The starting design was a 93-residue minibinder that laid three helices against a mostly helical face of its target, an ArsR-family DNA-binding transcriptional regulator from Paenibacillaceae.

Target sequence: MEYFEQCTNLFRTLGDPARQQIILLLGKHGPMNVKSITEHSHLSRPAISHHLKLLKQAEIVTIRQQGTEKYYALDAGSAMKLMKDLIAAFEKECPPEAAGGEEGAGQPCEGGAAAER

Starting binder: MSEEEKKAEKLKKEIEEAKALLKRLKKRMERVIKKLIEMSKKTGGKEEPLSPEMKELQEEIKEMEEEFLALPPEIREILAERLKKVKEEEKKQ

This is the structural model for those sequences.
Amino acid sequence: MEYFEQCTNLFRTLGDPARQQIILLLGKHGPMNVKSITEHSHLSRPAISHHLKLLKQAEIVTIRQQGTEKYYALDAGSAMKLMKDLIAAFEKECPPEAAGGEEGAGQPCEGGAAAER
Amino acid sequence: MSEEEKKAEKLKKEIEEAKALLKRLKKRMERVIKKLIEMSKKTGGKEEPLSPEMKELQEEIKEMEEEFLALPPEIREILAERLKKVKEEEKKQ
Repeated sequence: MEYFEQCTNLFRTLGDPARQQIILLLGKHGPMNVKSITEHSHLSRPAISHHLKLLKQAEIVTIRQQGTEKYYALDAGSAMKLMKDLIAAFEKECPPEAAGGEEGAGQPCEGGAAAER
Repeated sequence: MSEEEKKAEKLKKEIEEAKALLKRLKKRMERVIKKLIEMSKKTGGKEEPLSPEMKELQEEIKEMEEEFLALPPEIREILAERLKKVKEEEKKQ
């Protein structure tokens, strides 16, 4: 249940223009604190803080503490991992009689290549 | 044919449909994330939130959410249980 809601929150968070703007800023500048993000935006500081909270809840950003300051950094890998884990859950549903017997299935993930087709 | 056999056949079909949906959603999500990263390098974070490219991403994400939310409750329970097992196996490594 919790993971299903995380995926739903991911879609909602990515669909919002203000949060997309914050993602773009973090993509260009790397980790930023709230003050810096606010200076690059026409949104108020409370609005930026709210959006960052939602981005953190969706695991699109992480917080890095450097001294007394908190920096927000993109972590798109966690979002993609969630989708990959959902697919893997169904792949393991296929009877593991053959798959359970070997670790070679561990990653001939041509699935990455199939995903590009 | 028993009612249990009919329910099992229906669930099996729903599972196959969910697999296809999730694979399609993964591909679409990869494209969205790639586009956002590429756009961040081009625009320098100075956004064009109403650009045609951004509007297309917003629409695509909305469609993805709607499809994901349409998953049947039985499928959601199976996903939640199996995803929990996948996460636990990763912690062992």

Every structure and change in binding described here was predicted by computation, not measured.

Binder M29, I61, M64 and F68 gathered around target F11, while binder L22 and L79 covered target L86 and F90. Salt bridges bordered these hydrophobic patches. Each step mutated the running best, initially this design, and its mutations were carried forward only if computed binding rose.

The first step combined E65→D and E89→D, and computed binding went down. The glutamates had formed salt bridges with target R12 and K92, respectively. Aspartate keeps the charge with one methylene less reach, which may have mattered, but the variant could not be placed reliably enough to tell.

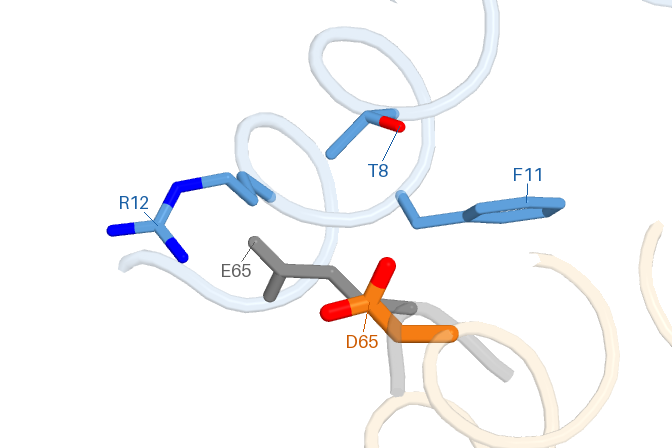
Binder E65→D near target T8, F11 and R12, with the old side chain gray, the new one orange and target residues blue. In every panel, a dashed line is a polar contact in that particular model; the text counts only contacts that most of the models share.

L79→A left computed binding about the same. The leucine in helix 3 had touched target L86 and F90, whereas alanine lay against target F4 and F90. Nearby contacts also rearranged, suggesting that the interface could adjust to the lost bulk.

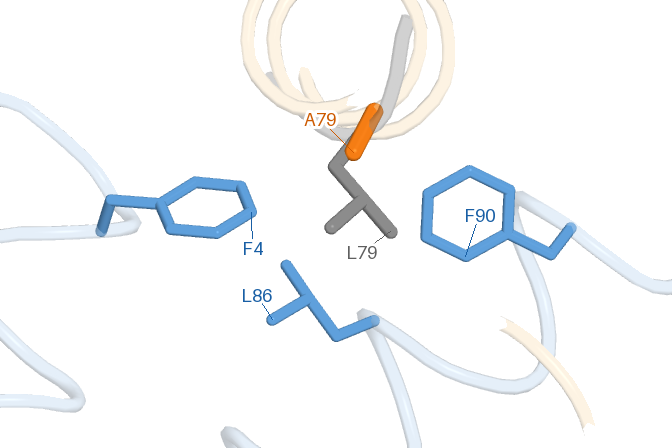
Binder L79→A near target F4, L86 and F90, with the old binder laid onto the new pose.

With K19→E, M54→E and F68→L, computed binding fell. Binder K19 had rested on target F90, M54 on target Q20 and L24, and F68 among target F4, C7, F11 and L86. Removing the ring or putting charge beside nonpolar surface could each have been costly, but no dependable model of the complex emerged.

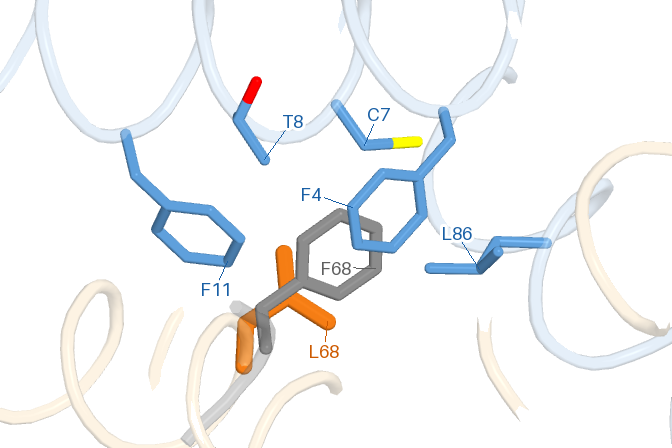
Binder F68→L among target F4, C7, T8, F11 and L86.

Q58→R raised computed binding and gave a new running best. The glutamine in helix 2 had touched target P17 and hydrogen-bonded to target Q20. Arginine kept both interactions and also lay against target G15 and Q20. Its longer chain probably supplied extra packing while its tip still donated the hydrogen bond.

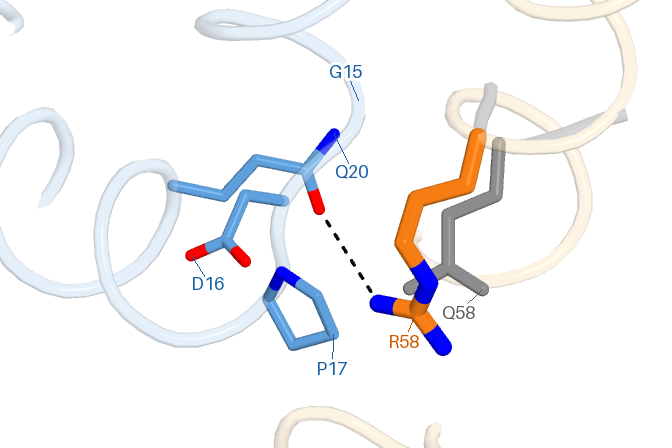
Binder Q58→R near target G15, D16, P17 and Q20, with the old binder laid onto the new pose.

At the same position, R58→Y lowered computed binding. Tyrosine retained only the contact with target G15, giving up target P17 and the hydrogen bond to Q20. A rigid ring apparently could not follow this surface as a flexible polar chain did.

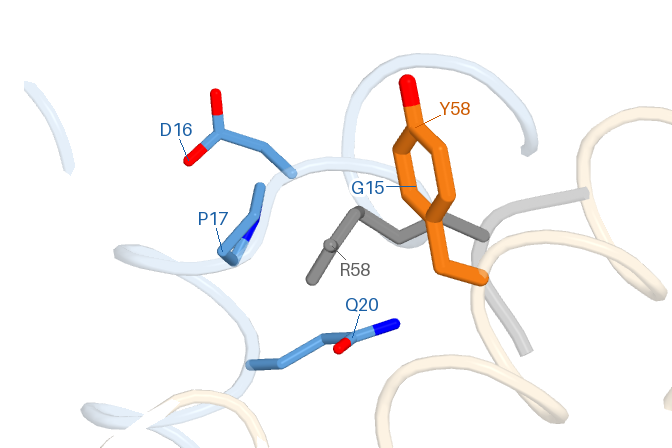
Binder R58→Y beside target G15, D16, P17 and Q20.

Computed binding held steady after L22→V. Valine, in helix 1, preserved leucine's contacts with target L86 and F90 and added target I87, so a smaller hydrophobic residue seemed sufficient.

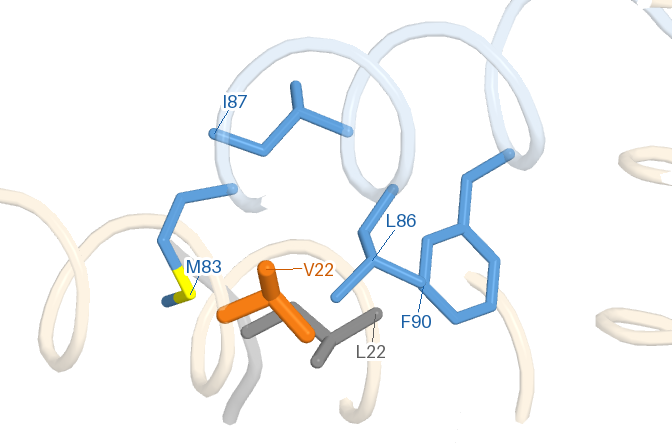
Binder L22→V facing target M83, L86, I87 and F90.

The next step joined L22→Y, E47→M and E89→M, and computed binding dropped sharply. In the running best, neither glutamate had a stable target contact, while binder L22 sat against target L86 and F90. Crowding by the large tyrosine was therefore plausible, though three simultaneous mutations and an uncertain placement left this unproven.

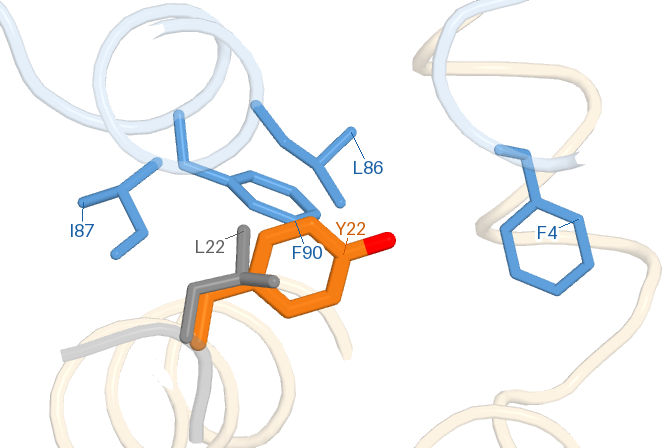
Binder L22→Y near target F4, L86, I87 and F90.

When I33→F was made alone, computed binding went up, and the mutation was kept. The isoleucine in helix 1 had reached only target M80. Phenylalanine also met target L14, I60, A76 and A79, suggesting that its ring filled a hydrophobic hollow left open beside the two small alanines.

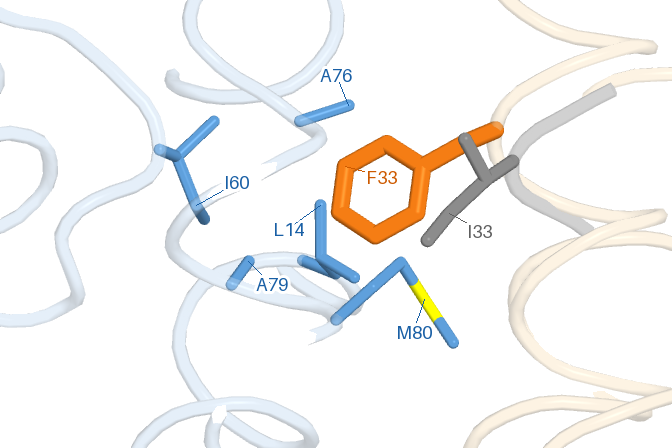
Binder I33→F among target L14, I60, A76, A79 and M80.

Together, K26→N, F33→I and M64→L sent computed binding far down. The shorter asparagine lost target K84, isoleucine lost target I60, A76 and A79, and leucine only grazed target F11, where methionine had made firm contact. Undoing the previous gain probably contributed, but the three costs could not be separated.

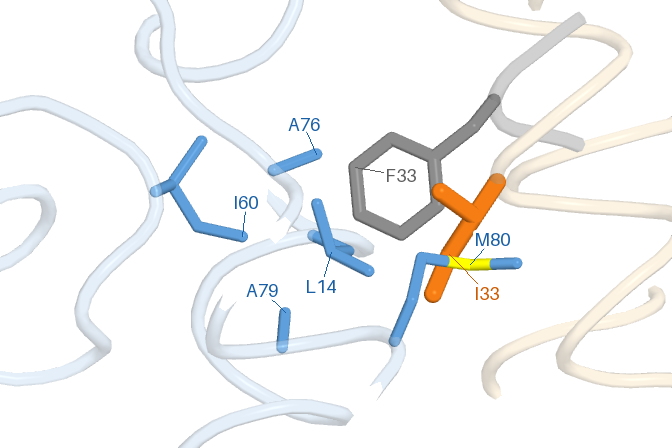
Binder F33→I among target L14, I60, A76, A79 and M80.

Computed binding rose with L22→A and E48→I, and both entered the running best. Alanine stayed against target L86 and I87 but released F90. In the binder's loop, isoleucine settled on target L24, which glutamate had scarcely reached. Helix 1 contacts changed too, with binder L25 meeting target F11 and binder M29 meeting target M83. The gain could have come from a nonpolar partner for target L24, a resettled helix, or both.

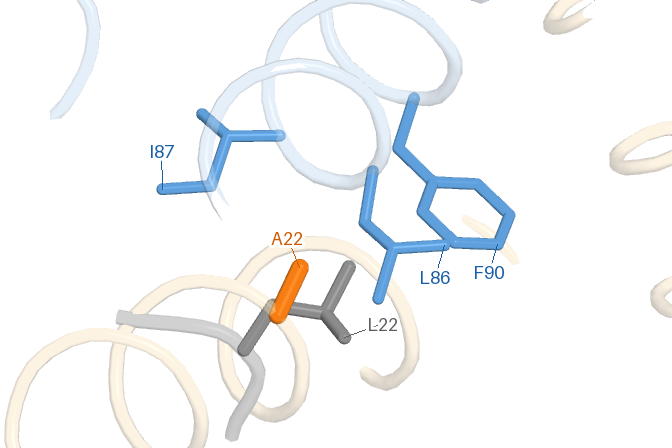
Binder L22→A facing target L86, I87 and F90.

A22→I, F33→V and K87→V brought a steep fall in computed binding. Isoleucine regained target F90, but valine at 33 only brushed target A76 and M80, where the ring had engaged target L14, A76 and A79. Valine at 87 kept target Y3 and escaped the like charge of target K81, yet lost a salt bridge to target D85. The missing ring was a likely contributor, given its earlier effect alone.

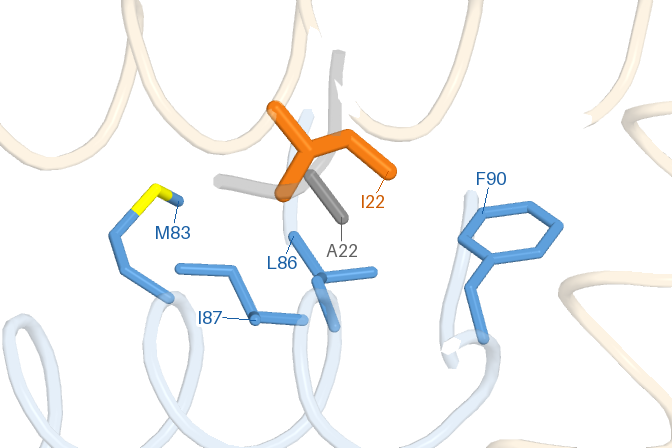
Binder A22→I facing target M83, L86, I87 and F90.

Pairing T43→S with E65→M made little difference to computed binding. Binder position 43 remained at the fringe of target K28. Methionine at 65 kept the contact with target F11 but gave up the salt bridge to target R12, suggesting that the charge pair was dispensable when a long side chain still covered the ring.

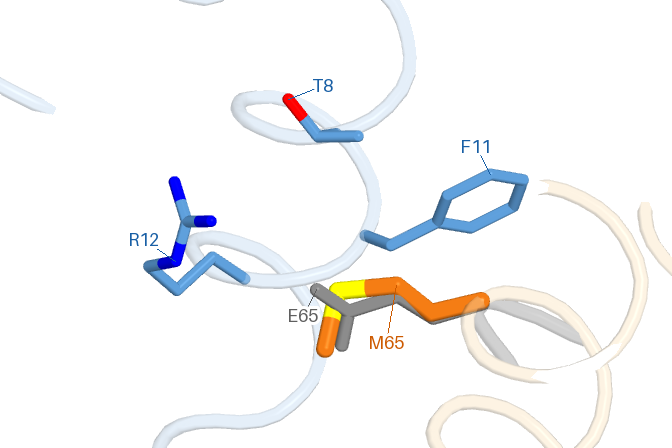
Binder E65→M near target T8, F11 and R12.

After M39→E, S40→A and I78→L, computed binding went up, and all three were carried forward. Glutamate lay against target L24 more fully than methionine had, presumably through its methylenes. Alanine, which generally favors helices, kept target L24 and G27 but lost K28, while position 78 gave up a marginal contact with target E93. Binder L36 gained target Q20 and L24, and the backbone of binder G45 hydrogen-bonded to target Q21. The end of helix 1 and its loop may have seated better, though no single mutation could be credited.

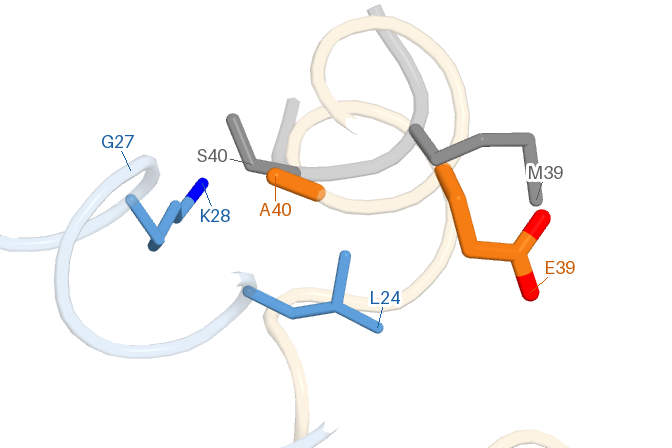
Binder S40→A and M39→E beside target L24, G27 and K28.

L57→F with I61→V reduced computed binding greatly. Phenylalanine made fuller contact with target Q20 than leucine had, but binder L36 lost its own contact there. Valine, one carbon smaller than isoleucine, held target F11 and L14 but no longer reached G15. Either an intruding ring or thinner central packing could have been responsible.

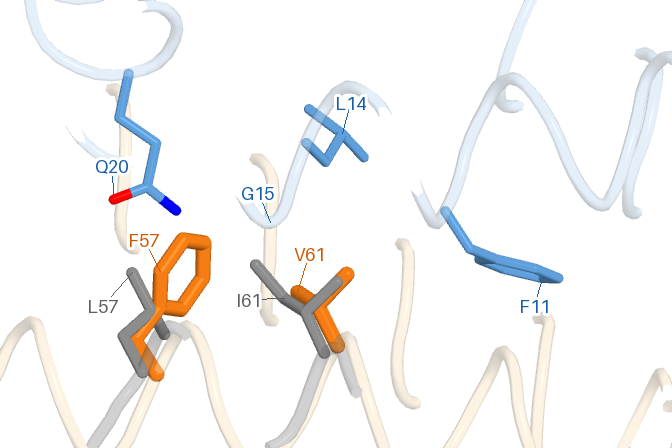
Binder I61→V and L57→F near target F11, L14, G15 and Q20.

The step combining K12→Q, M64→V and R76→V drove computed binding far down. Position 12 stayed clear of the target, and position 76 still touched target F4. Valine at 64, however, lost target F11, and the binder shifted on the target. Methionine's reach may have mattered, as may the two added β-branched residues, which suit helices poorly.

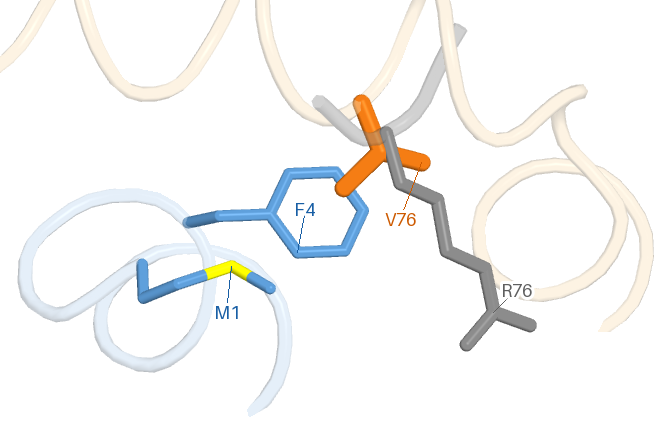
Binder R76→V near target M1 and F4.

On its own, K12→L left computed binding essentially unchanged. Neither lysine nor leucine made a lasting target contact, so the added hydrophobic surface apparently had no partner.

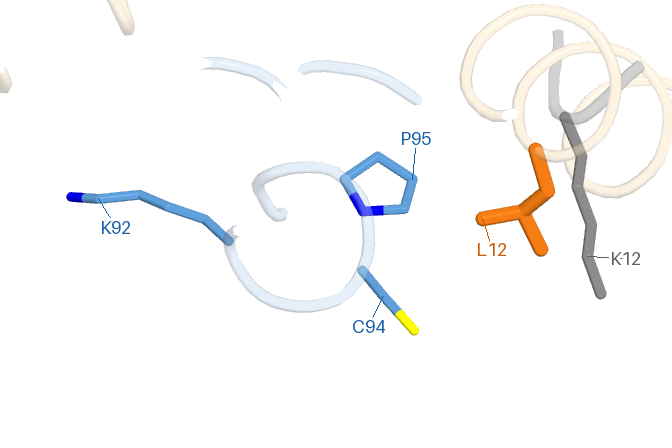
Binder K12→L with target K92, C94 and P95.

K12→L was then paired with E90→D, and computed binding stayed level. Position 12 again lacked a partner. Aspartate at binder position 90 preserved both the salt bridge to target K81 and the proximity to negatively charged target D85, probably leaving the electrostatic balance much as before.

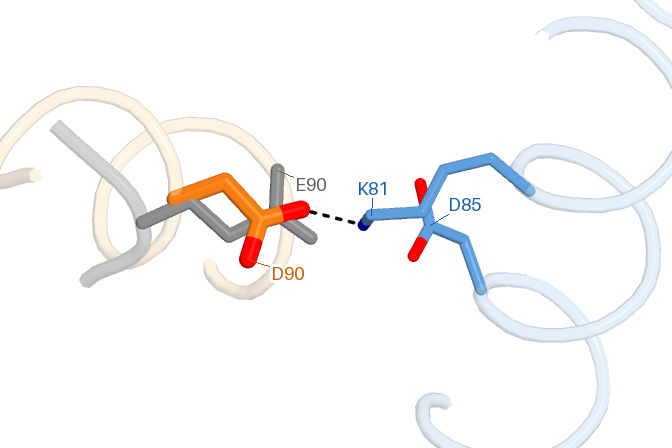
Binder E90→D near target K81 and D85.

R76→Q produced no appreciable change in computed binding. Glutamine lay against target F4 as arginine had, and binder A80 picked up target M1. The contact at position 76 seemed not to need a positive charge.

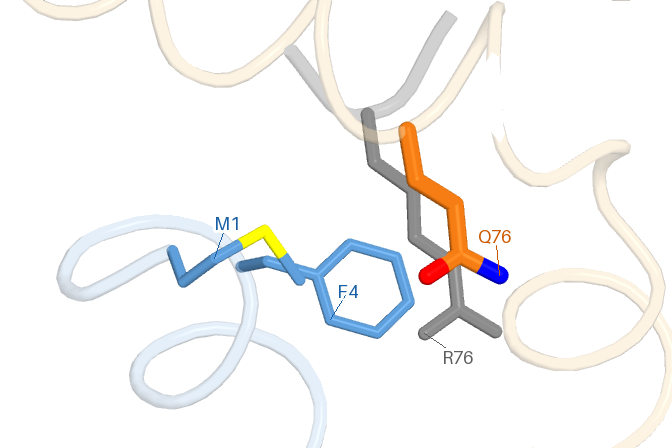
Binder R76→Q near target M1 and F4.

The best design overall carried L22→A, I33→F, M39→E, S40→A, E48→I, Q58→R and I78→L. Its computed binding stood far above that of the start, and its interface was predicted with confidence.

Final binder: MSEEEKKAEKLKKEIEEAKALAKRLKKRMERVFKKLIEEAKKTGGKEIPLSPEMKELREEIKEMEEEFLALPPEIRELLAERLKKVKEEEKKQ

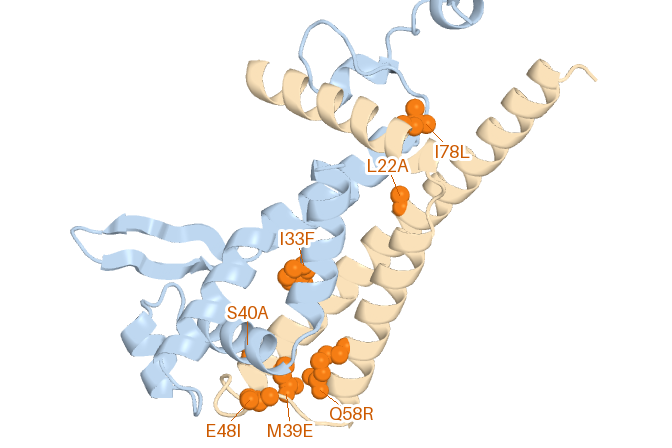
The final complex, with the target pale blue, the binder pale orange and side chains that differ from the start as orange spheres.

For this target, the predictions favored broad hydrophobic coverage, with binder M29, I61, M64 and F68 around target F11. The clearest individual gains came from an aromatic ring at binder position 33, facing target L14, A76, A79 and M80, and a long, flexible hydrogen-bond donor at 58, facing target Q20. Alanine at 22, isoleucine at 48, and glutamate and alanine at 39 and 40 beside target L24 were favored only as parts of combinations. Binder positions 12, 65, 76, 79 and 90 each tolerated at least one substitution.

The predictions argued directly against tyrosine at binder position 58. Less certainly, because the mutations came in groups, they argued against smaller or less extended side chains at 33, 61, 64 and 68, aromatic bulk at 22 or 57, and shortening both acids at 65 and 89.